The target is the bacterial protein bS6, a component of the small ribosomal subunit. The site is a face of its beta sheet, where nonpolar side chains lie among charged and polar ones, together with a neighbouring loop and the C-terminal tail.

Target sequence: MAGEVRDYEMVYILRPDLDEEGRRAKIAKVQQIIESEEGTVQTTDEWGTRILAYEIDHFREGYYVLVTFALPADRVRKVEERLAMDDALLRYQTVRVSKN

The binder is a nanobody, starting from this sequence: EVQLLESGGGEVQPGGSLRLSCAASGFTLSDNDMSWYRQAPGKQREWVSIIDSDGNTYYAESVKGRFTISRDNAKNTLYLQMSSLRAEDTAVYYCARVFDLYGGPEGAVPAYWGQGTLVTVKP

Co-folded model of the target and the binder:
């Protein structure tokens, strides 16, 4: 049960000071991290630059991305640990999508 | 697919009450943070209330004591009970599924929206 593949959604916020090449690289890295843990990215939806709820690392804006993916449930922590090591990600949260 | 369908809006006199409903499909409502927002004509959409996955509830100062957020997990439905309605409560009310990126209700990040239901409080 713990290793069963589940559907997830994650919102993450990138530093706004990345150039287009850097932003592409970080979005691709998030996908690669998910895929390296046996996941499959389903969609990536770029919401663009928005005002943050409060200042983070002297930034008042961030670049918001919503990603949906399938992943073995016991790999979610490892994915998040790897994301936490990248200081280009200001915030992230993963939630499981449970079908009723 | 995630869907949110609001209902229960209508016309009401000042001091009146309405109950709004938001039927959710494509996800389990009780596993998620759920919120109500509203948008008055010509104004920005503003946060009204949130119920987190643990069942804790939070309210904007302008509605505290008058509005109650709740849910029915068996029906996968979110509610907003509105009482002591005032003209300034006139707005389109939206149900939203939100992320908690900032650790607090004012920092909730809506990811999915319903189409809205209009509440009109006569002047």

Residues are numbered sequentially along each chain, not by an antibody scheme. The binder's CDR3 loop lies across the sheet, while its CDR1 loop meets the tail. All structures and outcomes here are computed predictions, and none has been measured.

What happens with isoleucine in place of Thr28 in CDR1 and phenylalanine in place of Tyr102 in CDR3?

Result: Computed binding goes up sharply, and this design becomes the running best. Ile28 keeps the backbone hydrogen bond to target Ser98 and adds packing against Ser98, Lys99 and Asn100. Phe102 gives up a hydrogen bond to target Tyr64, keeps its contacts with Ala53 and Tyr54, and gains Ile13 and Leu52. A ring without a hydroxyl may suit these nonpolar neighbours, but the design cannot separate the two swaps.

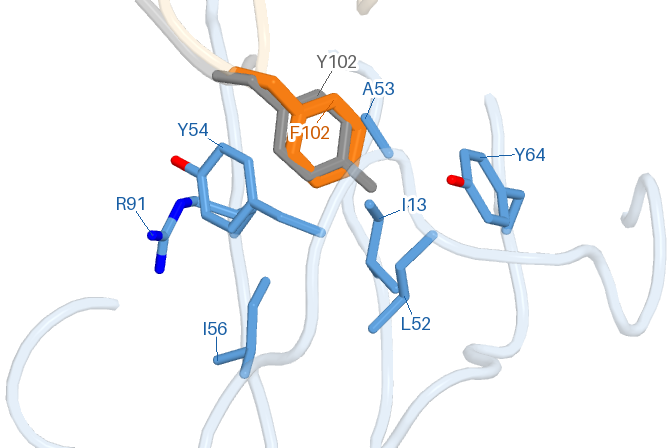
Phenylalanine (orange) in place of Tyr102 (gray), with target residues in blue, including Ile13, Leu52, Tyr54 and Tyr64. These views use one predicted model apiece and draw its polar contacts as dashes; the text counts only contacts that most of the models share.

How does alanine in place of Gly107 in CDR3 fare?

Result: The swap is predicted to be harmless, but brings no gain and is not kept. Either residue only grazes target Ala53, so the added methyl group seems to have little to rest on. Elsewhere, binder Phe27 loses its backbone hydrogen bond to target Asn100 at no evident cost.

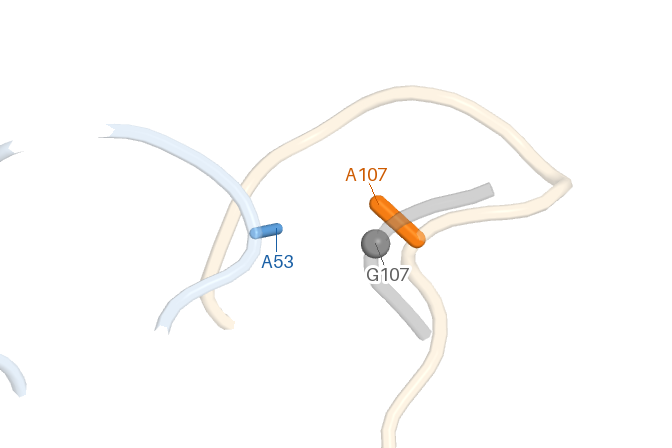
Alanine in place of Gly107, beside target Ala53.

What about threonine in place of Ile28 with asparagine in place of Asp31, both in CDR1?

Result: The design ranks far lower and is dropped. Both positions lose their hydrogen bonds to target Ser98, and the packing of Ile28 along the tail disappears. Binder Phe27 trades its bond to target Asn100 for contact with Val97. CDR1 appears to hold the tail more loosely, though either swap could be responsible.

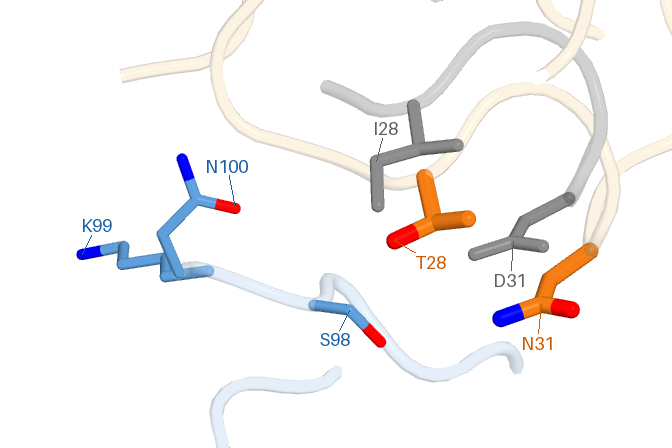
Threonine in place of Ile28 and asparagine in place of Asp31, near target Ser98, Lys99 and Asn100.

What does leucine in place of Phe102 do?

Result: Computed binding goes down steeply, so Phe102 stays. Its ring sits against target Ile13, Leu52, Ala53 and Tyr54, and a smaller, branched side chain may fill that space poorly. The variant cannot be placed reliably on the target, so its contacts are unknown.

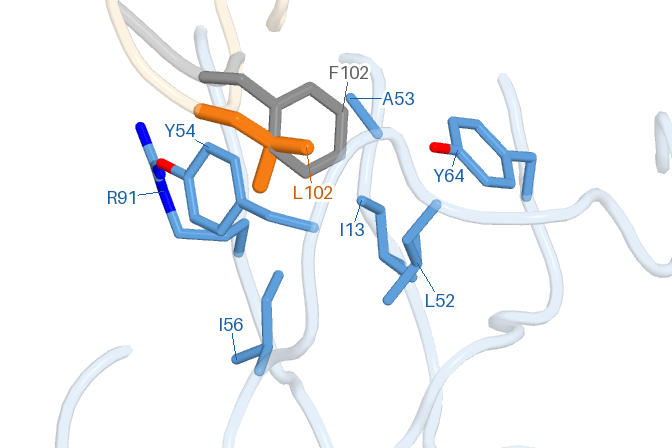
Leucine in place of Phe102, among target Ile13, Leu52, Ala53 and Tyr54.

How does tyrosine in place of Phe99 in CDR3 compare?

Result: This design is expected to be a much weaker binder and is set aside. Tyrosine gains a hydrogen bond to target Glu9 and still meets Val11, Leu66 and Val95, but loses the packing against Glu9, Met10 and Gln93. Making room for the hydroxyl probably shifts the ring out of a close fit on the sheet.

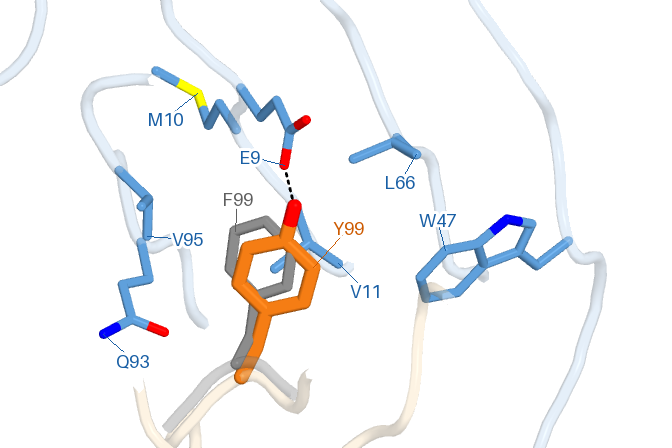
Tyrosine in place of Phe99, with target Glu9, Met10, Val11 and Gln93.

What follows from leucine in place of Asn32 in CDR1?

Result: The swap is predicted to be helpful and joins the running best. Asparagine only brushes target Val95, whereas leucine lightly touches Val95, Arg96 and Val97. Binder Gly26 also gains a backbone hydrogen bond to target Asn100. A nonpolar side chain near these valines may help CDR1 settle along the tail, although its direct contacts are faint.

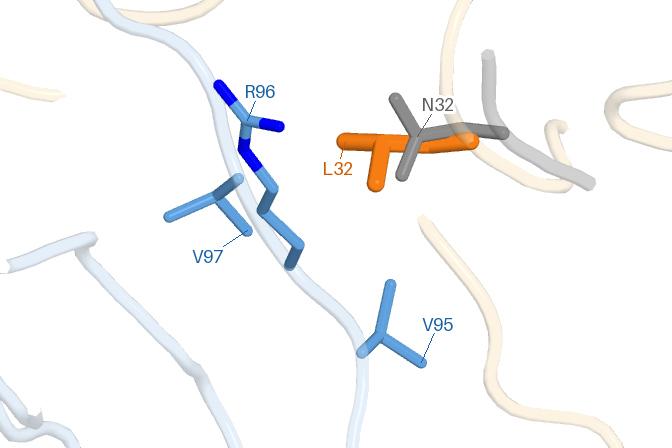
Leucine in place of Asn32, near target Val95, Arg96 and Val97.

What if CDR3 carries isoleucine in place of Asp100 and arginine in place of Tyr112?

Result: The design ranks lower, and neither swap is kept. Arg112 forms a salt bridge with target Glu9, replacing tyrosine's hydrogen bond to it and its packing against Glu9 and Leu66. Position 100 loses its backbone hydrogen bond to target Gln93. Binder Phe99 slips away from target Met10 and Gln93, while binder Leu101 exchanges target Ile13 for Tyr64. The new charge pair apparently cannot repay this wider disturbance.

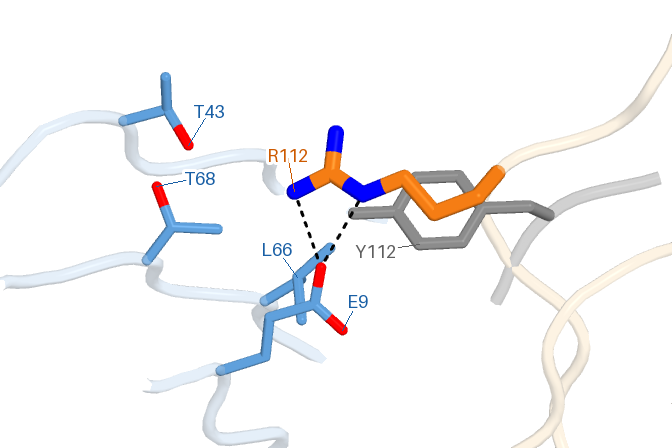
Arginine in place of Tyr112, with target Glu9, Leu66 and Thr68.

With Leu32 now in the binder, what does leucine in place of Phe102 do?

Result: The swap is predicted to be very harmful and is rejected. Leucine retains the backbone hydrogen bond to target Tyr54 and the packing against Leu52, Ala53 and Tyr54, but no longer reaches Ile13. This suggests that the aromatic ring is valuable for spanning the target's loop and sheet.

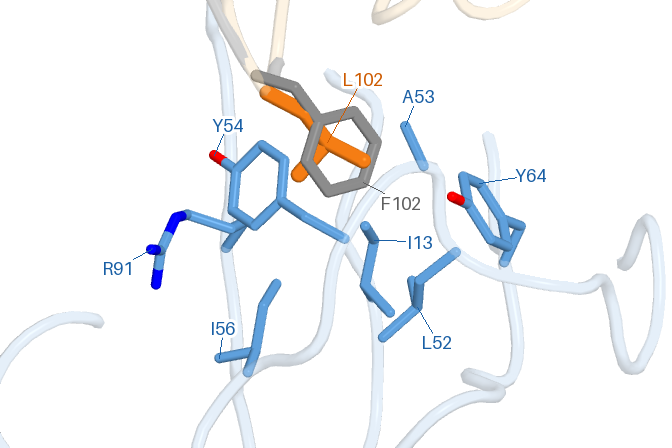
Leucine in place of Phe102, with target Ile13, Leu52, Ala53 and Tyr54.

How does threonine in place of Ile28 fare alone?

Result: Computed binding is about the same, and the running best stands. Threonine loses the packing against target Lys99 and Asn100 but keeps its contact and backbone hydrogen bond with Ser98. Isoleucine's extra reach thus seems dispensable. That points toward positions 102 and 31 in the earlier paired swaps, though those designs lacked Leu32 and the comparison is imperfect.

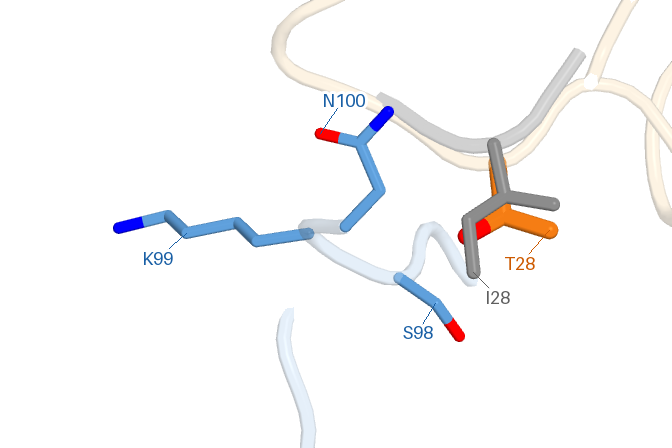
Threonine in place of Ile28, beside target Ser98, Lys99 and Asn100.

What comes of threonine in place of Phe27 in CDR1 and asparagine in place of Arg97 in CDR3?

Result: The design ranks far lower and is discarded, with no dependable bound structure. In the running best, the backbone of Phe27 bonds to target Asn100, and binder Arg97 forms a salt bridge with target Glu9. Short, neutral asparagine cannot supply that charge pair, but losing the ring at 27 could also unsettle CDR1.

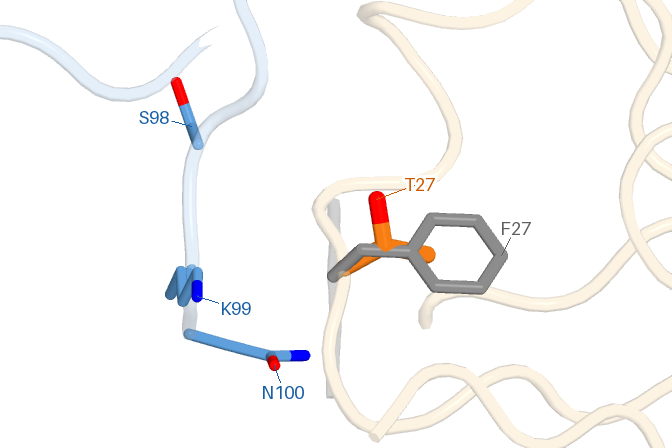
Threonine in place of Phe27, laid onto the earlier design's pose, near target Ser98, Lys99 and Asn100.

What is the effect of methionine in place of Phe99?

Result: Computed binding goes down a long way, and Phe99 is retained. No trustworthy placement emerges for the variant. Methionine is nonpolar, but its flexible chain probably cannot reproduce the broad, flat surface that phenylalanine presents to target Val11, Leu66 and Val95.

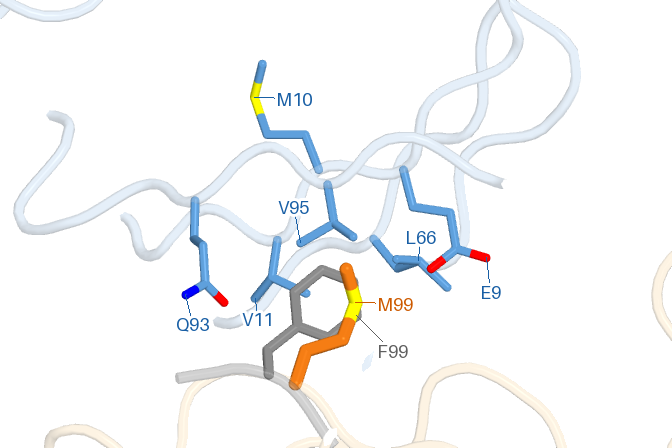
Methionine in place of Phe99, with target Val11, Leu66 and Val95.

And leucine in place of Phe99?

Result: This design is also expected to be a much weaker binder and is dropped. Its position on the target is uncertain. Leucine is shorter than phenylalanine and may fail to cover the patch around target Val11, Leu66 and Val95. Taken with tyrosine and methionine, it suggests that this spot selects for shape as well as nonpolar character.

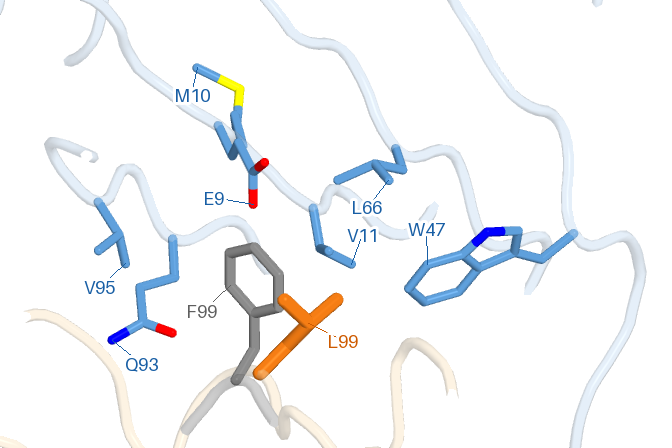
Leucine in place of Phe99, laid onto the earlier design's pose, with target Val11, Leu66 and Val95.

What happens with tyrosine in place of Phe102 and glycine in place of Pro110 in CDR3?

Result: The pair is predicted to be very harmful and is not carried forward. The variant has no reliable bound arrangement. Tyrosine returns a hydroxyl to the ring that lies against target Ile13 and Leu52. Binder Pro110 only skims target Trp47 and Arg50, but glycine there could make CDR3 more flexible. Either change may contribute.

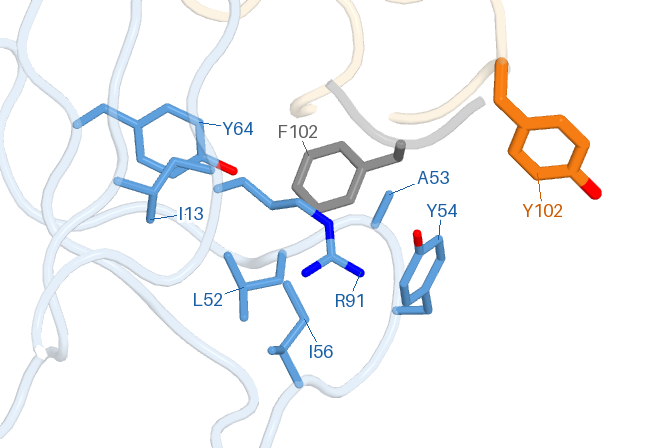
Tyrosine in place of Phe102, laid onto the earlier design's pose, among target Ile13, Leu52, Tyr54 and Tyr64.

How does serine in place of Ile28 compare?

Result: The design ranks about level with the running best, which keeps Ile28. Serine preserves the packing and backbone hydrogen bond with target Ser98. Packing against target Lys99 and Asn100 goes, as does the bond from binder Phe27 to Asn100. A bond between backbones needs no particular side chain, which may explain the tolerance.

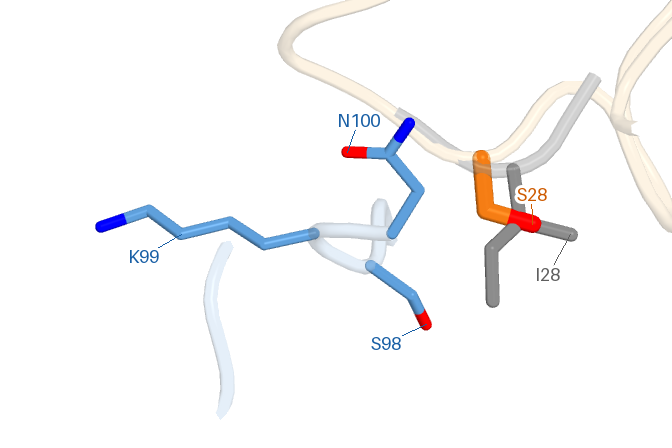
Serine in place of Ile28, beside target Ser98, Lys99 and Asn100.

What about threonine in place of Ile28 together with tyrosine in place of Pro105 in CDR3?

Result: Computed binding goes down, and the pair is left behind. Thr28 holds target Ser98 just as it did when swapped alone, so the change at 105 is the likelier cause. Neither proline nor tyrosine there makes lasting contact with the target, so the contacts do not explain the drop. Proline may help shape the loop.

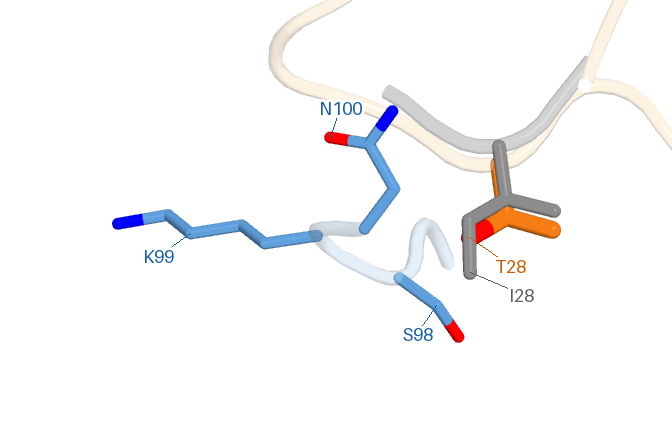
Threonine in place of Ile28, with target Ser98, Lys99 and Asn100.

What does asparagine in place of Leu101 in CDR3 do?

Result: The swap is predicted to be strongly harmful, so Leu101 remains. Leucine nestles against target Val11, Ile13, Arg91, Tyr92 and Gln93, while the variant cannot be positioned with confidence. A polar amide would probably pay to shed water beside the valine and isoleucine, whose side chains offer no hydrogen bonds in return.

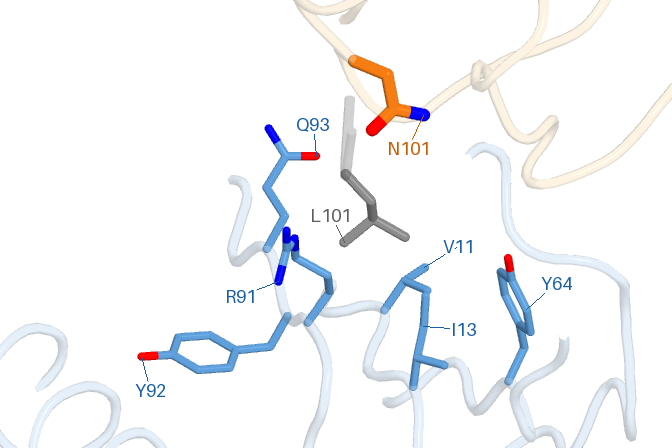
Asparagine in place of Leu101, laid onto the earlier design's pose, with target Val11, Ile13, Arg91 and Gln93.

How does a design fare with tyrosine in place of Phe99 and valine in place of Pro110?

Result: It ranks far lower and is not kept. Tyr99 again forms a hydrogen bond to target Glu9 while losing the packing against Glu9 and Met10. Val110, like proline, only brushes target Trp47 and Arg50. Tyrosine alone gave a large drop earlier, so it could account for this one, leaving valine's effect unknown.

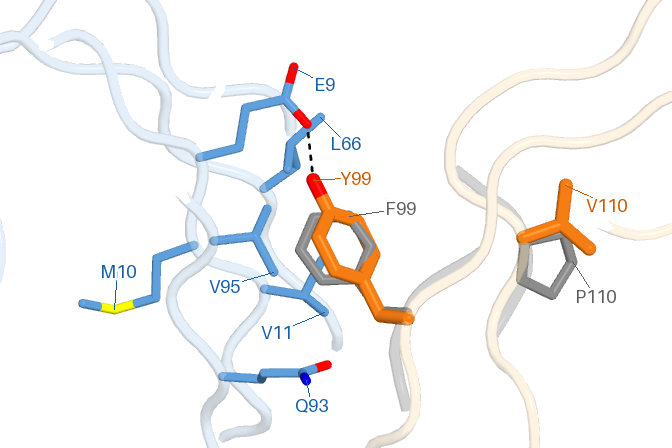
Tyrosine in place of Phe99 and valine in place of Pro110, with target Glu9, Met10, Val11 and Leu66.

What follows from alanine in place of Gly26 in CDR1?

Result: Computed binding is essentially unchanged, and the running best keeps glycine. Alanine still bonds to target Asn100 through its backbone, although binder Phe27 loses its own bond to that residue. The exact bonding pattern at the tip of the tail seems to matter little.

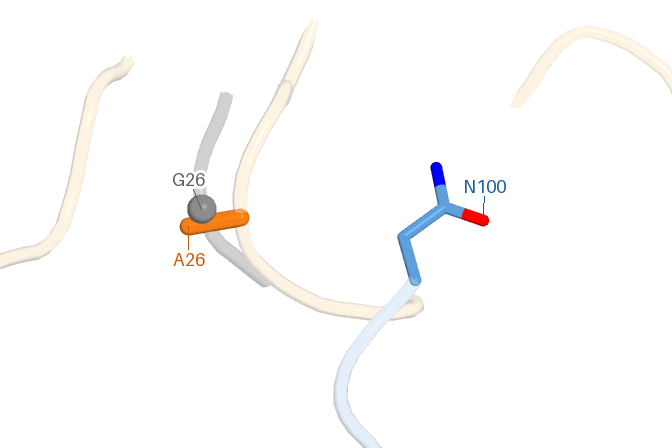
Alanine in place of Gly26, beside target Asn100.

What happens with valine in place of Leu32 and leucine in place of Phe102?

Result: The design is expected to be a far weaker binder and is rejected. The shorter Val32 grazes target Val95 but no longer reaches Arg96 or Val97. Leu102 keeps its contacts with the target loop and again misses Ile13. Given its record alone, Leu102 could explain the loss without any contribution from valine.

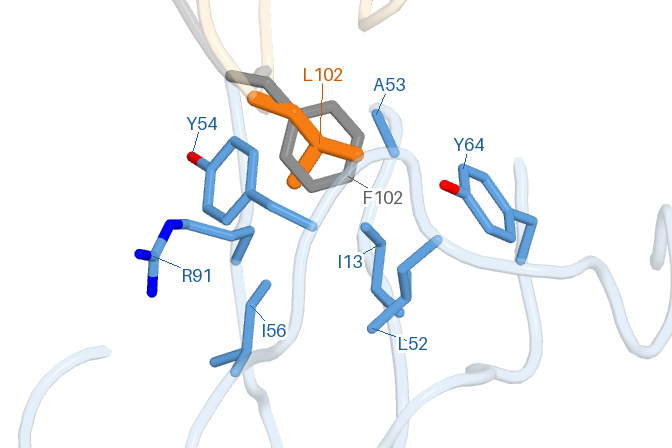
Leucine in place of Phe102, near target Ile13, Leu52, Ala53 and Tyr54.

The best design overall carries isoleucine in place of Thr28, leucine in place of Asn32 and phenylalanine in place of Tyr102. It ranks far higher than the start, and its interface is predicted with moderate confidence.

Final sequence: EVQLLESGGGEVQPGGSLRLSCAASGFILSDLDMSWYRQAPGKQREWVSIIDSDGNTYYAESVKGRFTISRDNAKNTLYLQMSSLRAEDTAVYYCARVFDLFGGPEGAVPAYWGQGTLVTVKP

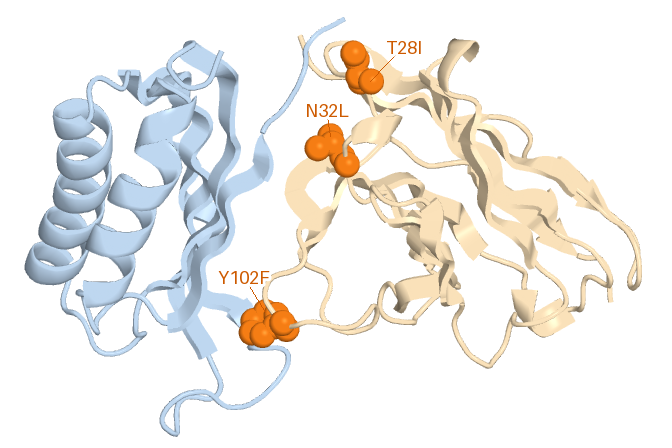
The whole final complex, with the target pale blue, the binder pale orange and the side chains that differ from the start as orange spheres.

Against this target, the predictions favor a closely fitted nonpolar core in CDR3: phenylalanine at 99 over target Val11, Leu66 and Val95, leucine at 101 against target Val11 and Ile13, and phenylalanine at 102 linking target Ile13 to the loop around Tyr54. Around that core, the favored design pairs binder Arg97 and Tyr112 with target Glu9, binder Asp100 with target Gln93, and binder Asp31 with target Ser98, though none of these was swapped alone. Binder Val109 and Ala111 cover target Trp47 and remain untested.

In CDR1, the predictions favor leucine at 32 and a backbone hydrogen bond from position 28 to target Ser98, which isoleucine, threonine or serine can supply. They give some reason to keep the CDR3 prolines. Most clearly, they argue against replacing the rings at 99 and 102 with aliphatic chains, putting a polar side chain at 101, or trading close packing at 99 for an extra hydrogen bond.